# Nanobody replacements against a carboxymuconolactone decarboxylase-like protein

The target is a bacterial protein containing a carboxymuconolactone decarboxylase-like domain. Its site is mostly helical, running from Tyr11 and Tyr25 past Arg44 and Lys47 to Arg65, Arg66, Ala69 and Leu70, with a loop around Pro108 alongside.

Target sequence: MKKKSGLPFSYNRFQEEFPEIEKQYDQLARKCHASGPLNEKTRRLIKLGMAIGSNSEGAIKSHTRRALALGITPKEIRHAVLLGLTTIGFPKMVAALNWAHEALEEGPIKHQRGD

Starting nanobody: QVQLVESGGGLVQAGGSLRLSCAVSGRTFSTYIVGWFRQAPGKEREFVAGIAVKGGSTYVADSAKGRFTISRDNAKNSVYLQMDSLKPEDTALYYCAAVKYDLRDDSDDGSDGYYWGQGTQVTVSS

Folding the sequences together gives this model.
Amino acid sequence: MKKKSGLPFSYNRFQEEFPEIEKQYDQLARKCHASGPLNEKTRRLIKLGMAIGSNSEGAIKSHTRRALALGITPKEIRHAVLLGLTTIGFPKMVAALNWAHEALEEGPIKHQRGD
Amino acid sequence: QVQLVESGGGLVQAGGSLRLSCAVSGRTFSTYIVGWFRQAPGKEREFVAGIAVKGGSTYVADSAKGRFTISRDNAKNSVYLQMDSLKPEDTALYYCAAVKYDLRDDSDDGSDGYYWGQGTQVTVSS
């Protein structure tokens, strides 16, 4: 239950404050995905690798979730993180691994918090 | 915000068929990737099939290739998993899950995790 969601929803705030810029940003991202021959699984692993390299918690979690929904396996995701060891170093690689692992352990429900 | 409800599970003989449904409520159903996962007792959860937003591309795990087909019906906000030629090893609790496709390319808070259904049991008897 603790969830800490102490971090702000920065993408939602971006969208609320700059809706026309967000719209163009989304269109550019879609075009980047569509403008070459790589298939979607390959692109998702590359985007995950870029997120690992930038060491961004949110991006690593988001790209891990999207990869899983398209059939990329937990072993492939952990391997992508491990490849960062010789590029971003051990402390940053372990941080990325912990964030990817948090996303890998998300599961069906918590019985509502309701509460 | 997004809720998923699975249905269509049940008991079926080997060689039979079932069709699972995942009804997705909430805004902009068409912008979600929807995947089916399953978990048998004592095993890790595994991907079964997924369907992307644009172009309707589908992905099916090797263990189900040629036997299972995933499809979506945007008018009914639903995703279907047609399971044919069922085998006892397909016995599992089947879940659907949704994740937003392109609007979360960069997120730094993780609060936008998967939306998961409660699961529907599929049991294939020999």

Numbering is sequential along each chain rather than by an antibody scheme. All structures and outcomes come from computational prediction, not from measurement. Each round makes replacements in the binder and compares the variant with the best design so far, called the template.

## 1. L103Y

Binder Leu103, in CDR3, has no stable contact with the target. With L103Y, the binder is expected to bind more tightly, and the variant becomes the template. Tyr103 lies against target Ala29, Arg30 and His33 and hydrogen-bonds to Arg30. Engaging this helix probably accounts for the gain.

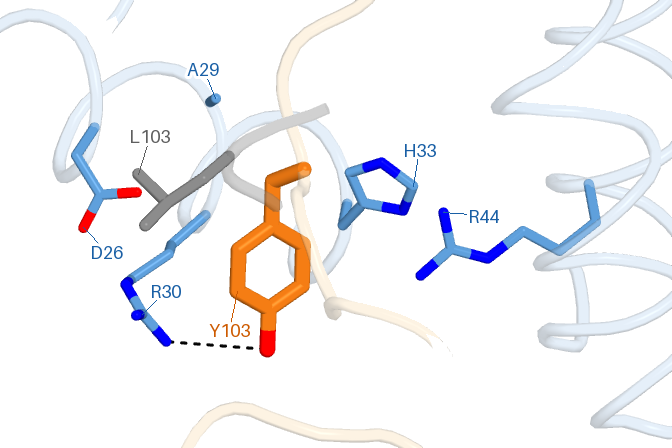
L103Y near target Ala29, Arg30 and His33, with the old binder laid onto the new pose (old side chain gray, new orange, target residues blue). The close-ups each come from a single predicted structure, whose polar contacts are dashed; the text counts only contacts that most of the models share.

## 2. A52I and R104Y

Here A52I and R104Y are examined. Binder Ala52, in CDR2, grazes target Glu40 and Leu70. Binder Arg104, in CDR3, forms salt bridges with target Glu22 and Asp26 and contacts Tyr11, Tyr25 and Arg66. Predicted binding is enhanced, and both replacements are kept.

Ile52 rests on target Leu70, while Tyr104 retains packing against target Tyr11 and Tyr25 but gives up the salt bridges and hydrogen bonds. Added nonpolar contact may outweigh those losses, although the two effects cannot be separated.

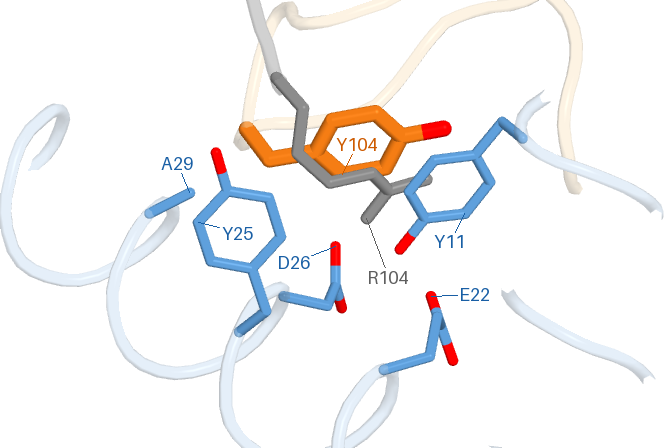
R104Y beside target Tyr11, Glu22, Tyr25 and Asp26.

## 3. Y114L

Binder Tyr114, in CDR3, packs against target Arg65, Leu68 and Ala69 and hydrogen-bonds to the backbone of Arg65 and Ala69. With Y114L, the modelled binder holds the target about as firmly, and the template stays. Leu114 touches only Arg65, so the other contacts appear dispensable.

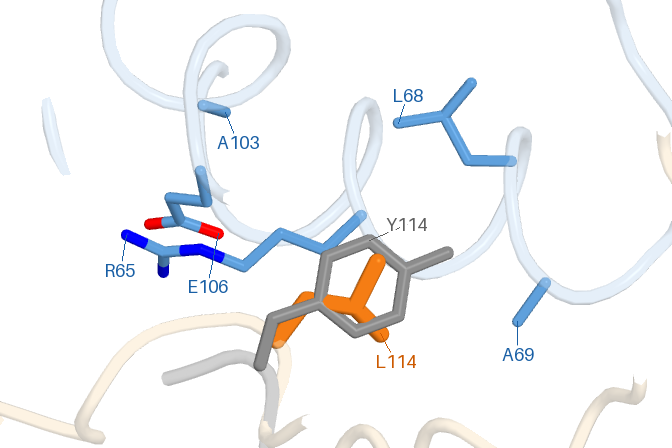
Y114L beside target Arg65, Leu68 and Ala69.

## 4. G35S, Y101D and Y114L

Y114L is combined with G35S in CDR1 and Y101D in CDR3. Binder Gly35 lightly contacts target Ala69, and binder Tyr101 packs against and hydrogen-bonds to target Arg44. The predicted result is a large loss relative to the template, which is retained. The variant cannot be placed reliably on the target, so no contacts explain the loss.

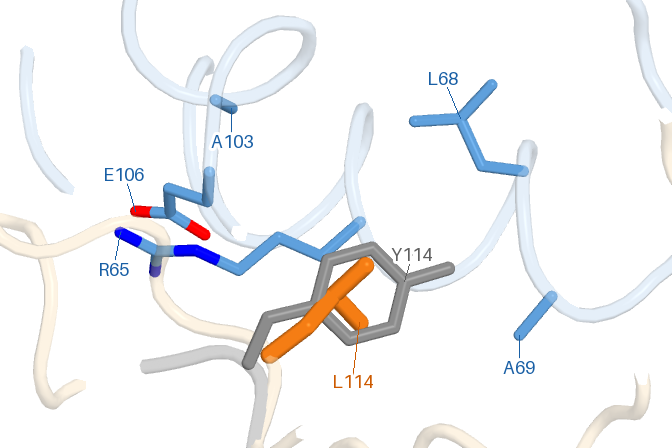
Y114L near target Arg65, Leu68 and Ala69, with the variant laid onto the earlier pose.

## 5. I52N

Binder Ile52 sits against target Leu70. Modeling suggests that, upon I52N, the binder loses affinity, so isoleucine stays. Asn52 still touches Leu70 and adds a hydrogen bond to target Glu40, but binder Lys54, Lys100 and Tyr114 each lose a contact. A polar amide is probably a poorer partner for leucine than a hydrocarbon side chain.

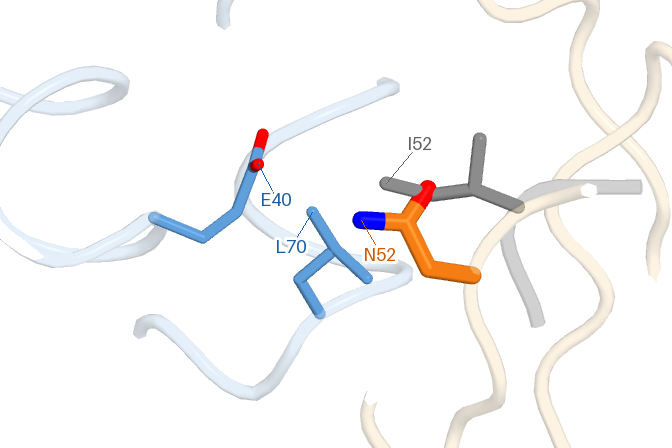
I52N beside target Glu40 and Leu70.

## 6. Y103L

Binder Tyr103 now packs against target Ala29, Arg30 and His33. With Y103L, the binder is expected to bind about as tightly, leaving the template unchanged. Leu103 reaches the same residues, and its backbone hydrogen-bonds to His33. The advantage of tyrosine in round 1 thus seems to depend on the surrounding sequence.

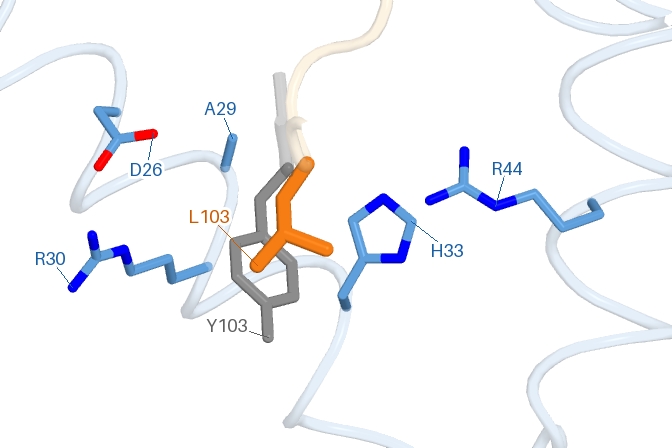
Y103L beside target Ala29, Arg30 and His33.

## 7. G50L, D105N and D109L

This round examines G50L in CDR2 with D105N and D109L in CDR3. Binder Gly50 grazes target Ala69, binder Asp105 rests on target His63, and binder Asp109 has no lasting contact. Predicted binding is greatly diminished, and the variant is discarded. No dependable pose emerges. Crowding at position 50 or the removal of two negative charges could be responsible.

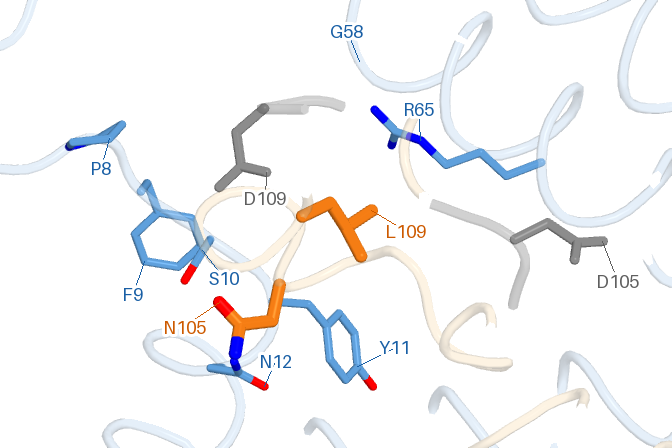
D105N and D109L with target Pro8, Tyr11 and Arg65, the variant laid onto the earlier pose.

## 8. G35S and D105Y

G35S and D105Y alter the binder residues next to target Ala69 and His63, respectively. With this pair, the modelled binder holds the target far less firmly, and neither is kept. The pose is again uncertain. A bulky ring may fit poorly in place of Asp105, but that replacement is not tested alone.

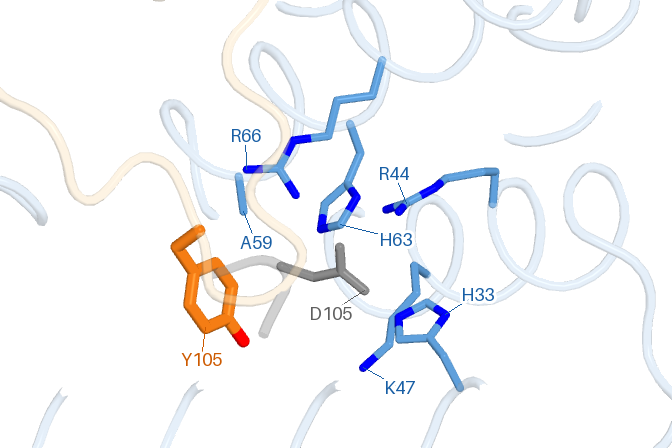
D105Y near target Lys47, His63 and Arg66, with the variant laid onto the earlier pose.

## 9. I33L, D105L and Y114R

I33L changes a CDR1 residue that packs against target Arg66, Ala69 and Leu70. It comes with D105L, next to target His63, and Y114R, next to target Arg65, Leu68 and Ala69. The computed result is a large loss, and the template stands. No trustworthy pose is found. Removing an acid and adding an arginine near target arginines may be unfavorable, though the cause is unresolved.

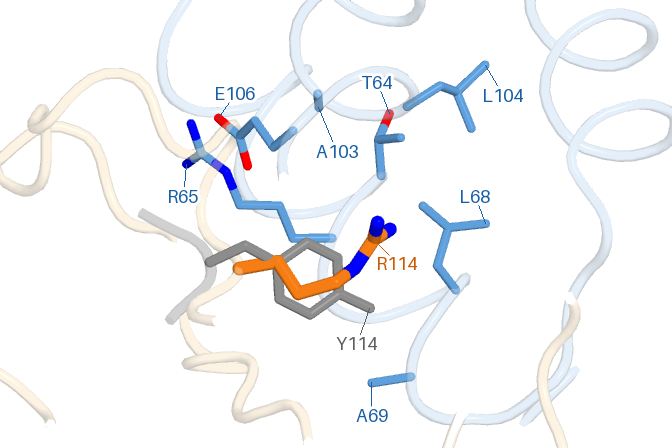
Y114R near target Arg65, Leu68 and Glu106, with the variant laid onto the earlier pose.

## 10. Y101D, D106H and Y114L

Three CDR3 residues change: Tyr101, which contacts target Arg44; Asp106, which skims target Tyr11; and Tyr114, which lies along target Arg65, Leu68 and Ala69. Modeling suggests that, upon Y101D, D106H and Y114L, the binder gains affinity. All three enter the template.

Asp101 forms a salt bridge with Arg44, His106 packs against Tyr11, and Leu114 keeps only Arg65. Binder Tyr103 also gains contacts with target Arg44 and Lys47. Since Y114L alone is neutral, the gain plausibly involves the other two replacements.

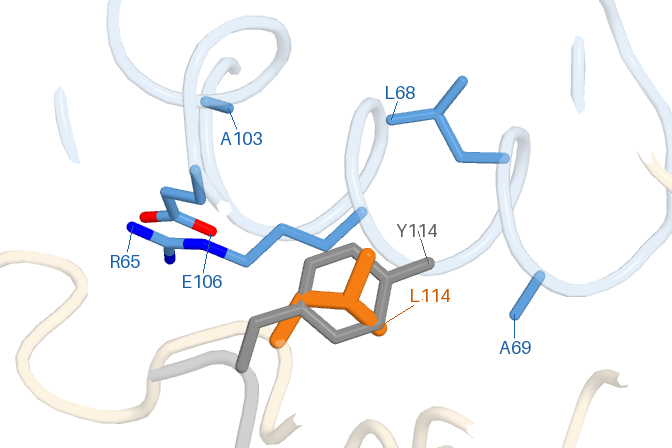
Y114L beside target Arg65, Leu68 and Ala69.

## 11. V99E, Y104W and D109N

In CDR3, Val99 packs against target Arg65 and Arg66, Tyr104 contacts target Glu22, Tyr25 and Asp26, and Asp109 has no consistent partner. With V99E, Y104W and D109N, the binder is expected to bind far less tightly, and the template is retained. Without a credible pose the cause is unclear. Burying a charge at position 99 is one possibility.

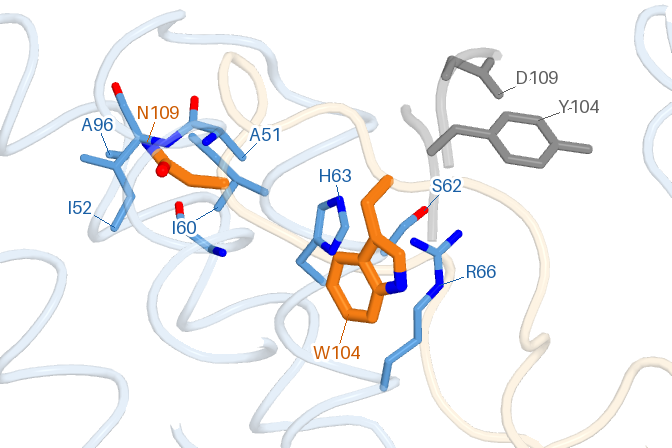
Y104W and D109N with target Ile60, His63 and Arg66, the variant laid onto the earlier pose.

## 12. Y104P

Here Y104P is examined, removing a hydrogen bond to target Glu22 and a ring that lies on target Tyr25 and Asp26. Predicted binding is essentially unaffected, and tyrosine stays. Pro104 packs against target Tyr11, Tyr25, Asp26 and Ala29 while neighboring salt bridges rearrange. Nonpolar contact here seems achievable without an aromatic ring.

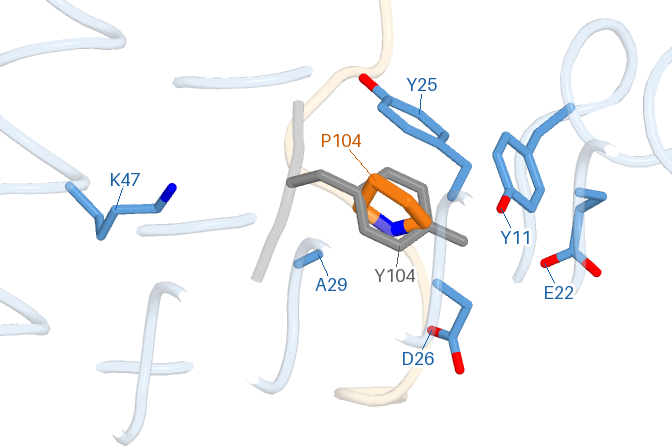
Y104P beside target Tyr11, Tyr25, Asp26 and Ala29.

## 13. D101N

Binder Asp101 forms a salt bridge with target Arg44. With D101N, the modelled binder holds the target about as firmly, so the template is unchanged. Asn101 hydrogen-bonds to the same arginine, suggesting that a neutral acceptor suffices.

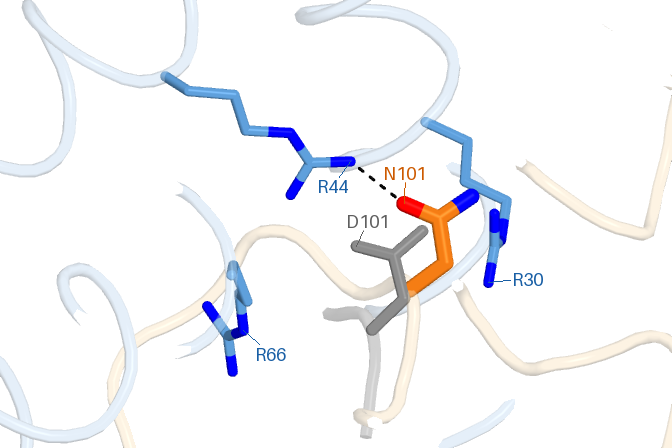
D101N near target Arg44 and Arg66.

## 14. Y103D and S111G

Y103D replaces a residue contacting target Ala29, Arg30, His33, Arg44 and Lys47. S111G, also in CDR3, replaces one that brushes target Lys3 and Pro8. The predicted result is parity with the template, and neither is adopted. Asp103 keeps Ala29 and forms a salt bridge with Lys47, while Gly111 makes no stable contact. The charge pair may offset the lost packing.

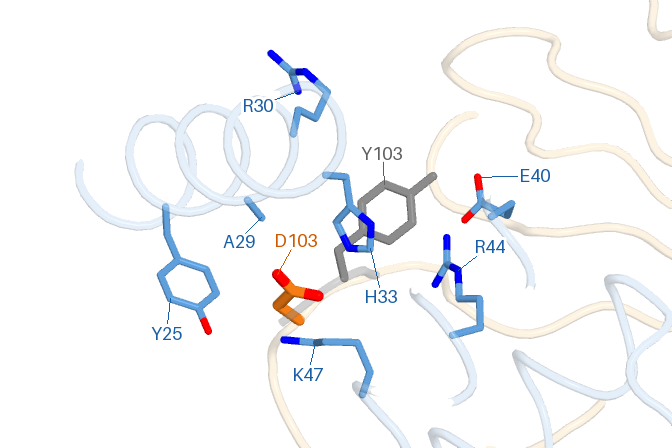
Y103D near target Ala29, His33, Arg44 and Lys47.

## 15. G35S and Y103D

Y103D is now paired with G35S, where binder Gly35 only skirts target Ala69. Modeling suggests that the binder gains affinity, and both replacements are carried forward.

Ser35 packs against Ala69 and hydrogen-bonds to its backbone. Asp103 touches target Ala29, pairs with Lys47 and hydrogen-bonds to His33, and binder Phe37 gains contact with target Leu68. Comparison with round 14 points toward Ser35 without isolating it. The contacts do not explain why G35S, Y101D and Y114L coexist here yet fare so poorly in round 4.

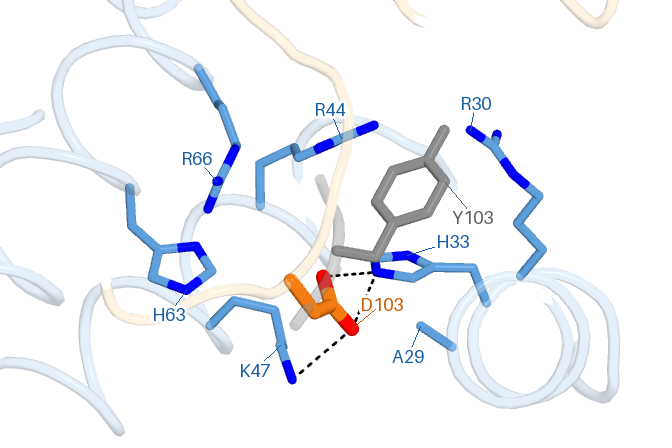
Y103D near target Ala29, His33 and Lys47.

## 16. T31N, D103S and D105N

Binder Thr31, in CDR1, has no steady partner. Binder Asp103 contacts target Ala29, His33 and Lys47, and binder Asp105 now rests on target Ala59. With T31N, D103S and D105N, the binder is expected to bind less tightly, and the template stays.

The pose shifts. Asn31 remains unengaged, Ser103 touches only His33, and Asn105 grazes target Tyr11 and His63. Two backbone hydrogen bonds to target Arg66 disappear. Losing two acids beside a basic surface may contribute.

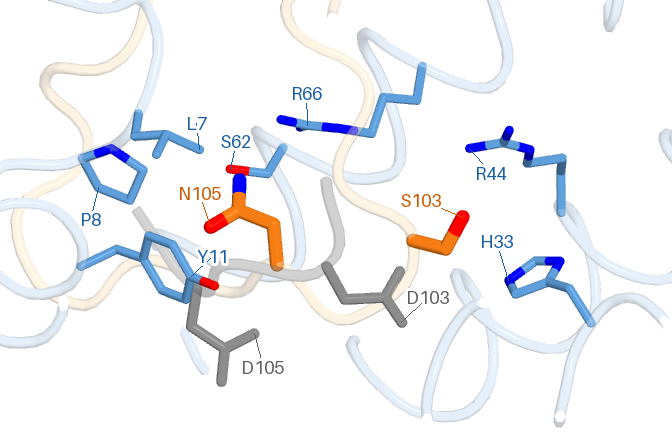
D103S and D105N with target Tyr11, His33 and Arg66, the old binder laid onto the new pose.

## 17. Y59W, Y104S and D105N

This round examines Y59W, Y104S and D105N. Binder Tyr59, in CDR2, packs against target Glu40 and Leu70, Tyr104 against target Tyr11, Phe14, Glu22 and Tyr25, and Asp105 against target Ala59. Predicted binding is diminished, and the variant is dropped.

Trp59 keeps only Leu70, Ser104 packs only against Tyr25, and Asn105 stays on Ala59. New hydrogen bonds from positions 104 and 105 to target His63 apparently fail to compensate for the lost packing and charge.

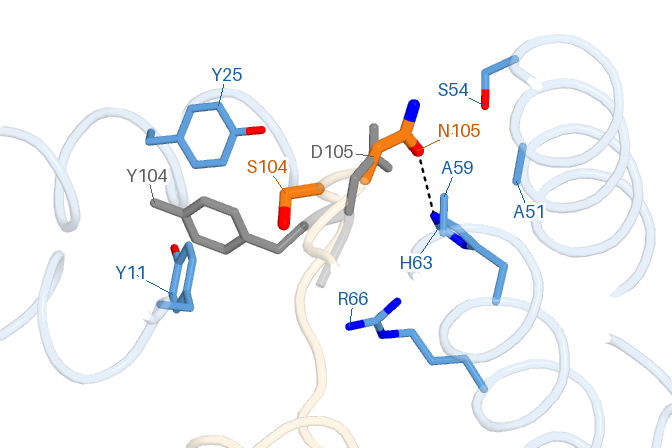
Y104S and D105N near target Tyr11, Tyr25, Ala59 and His63.

## 18. Y59D, V99S and L114F

Binder Tyr59 lies on target Glu40 and Leu70, Val99 on target Arg65 and Arg66, and Leu114 on Arg65. With Y59D, V99S and L114F, the modelled binder holds the target far less firmly, and the template is retained. Asp59 trades its packing for a salt bridge with target Lys41, Ser99 hardly reaches the arginines, and Phe114 adds target Ala69. Lost packing at positions 59 and 99 is the likeliest explanation.

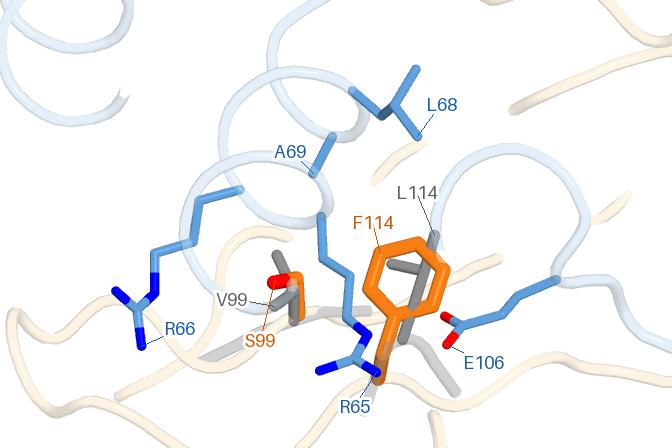
V99S and L114F near target Arg65, Arg66 and Ala69.

## What the predictions favor

The best design comes from round 15 and differs from the start by G35S, A52I, Y101D, L103D, R104Y, D106H and Y114L. It is predicted to bind far better than the start, with a confidently modelled interface.

Final nanobody: QVQLVESGGGLVQAGGSLRLSCAVSGRTFSTYIVSWFRQAPGKEREFVAGIIVKGGSTYVADSAKGRFTISRDNAKNSVYLQMDSLKPEDTALYYCAAVKDDDYDHSDDGSDGLYWGQGTQVTVSS

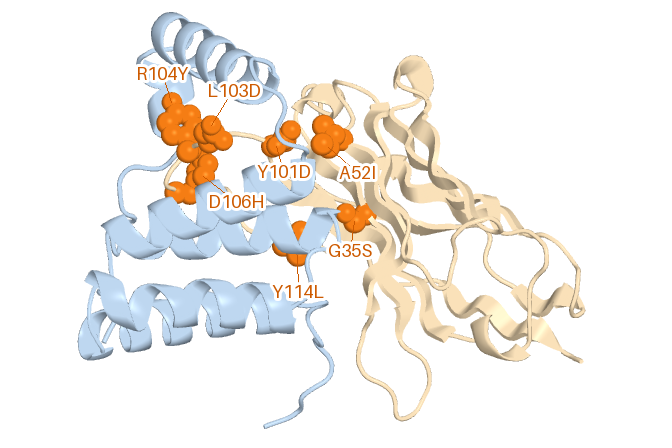
The final complex, with the target pale blue, the binder pale orange and side chains that differ from the start as orange spheres.

The predictions favor nonpolar cover over target Leu68, Ala69 and Leu70, supplied by binder Ile33, Phe37, Phe47, Ile52 and Tyr59, with a small Ser35 bonding to the Ala69 backbone. Binder Val99 packs against target Arg65 and Arg66, and framework Tyr95 and Trp116 against target Pro108.

Target Arg44, Arg66 and Lys47 are met by binder Asp101, Asp102 and Asp103, respectively, although asparagine serves at 101 and tyrosine at 103. Position 104 suits tyrosine or proline against target Tyr11 and Tyr25, with binder His106 also on Tyr11. Position 114 accepts tyrosine or leucine.

The clearest replacement to avoid is the polar asparagine at binder position 52. Every variant that replaces Tyr59, Val99 or Asp105 is also predicted to bind worse, but always alongside other changes, so keeping those residues is a precaution.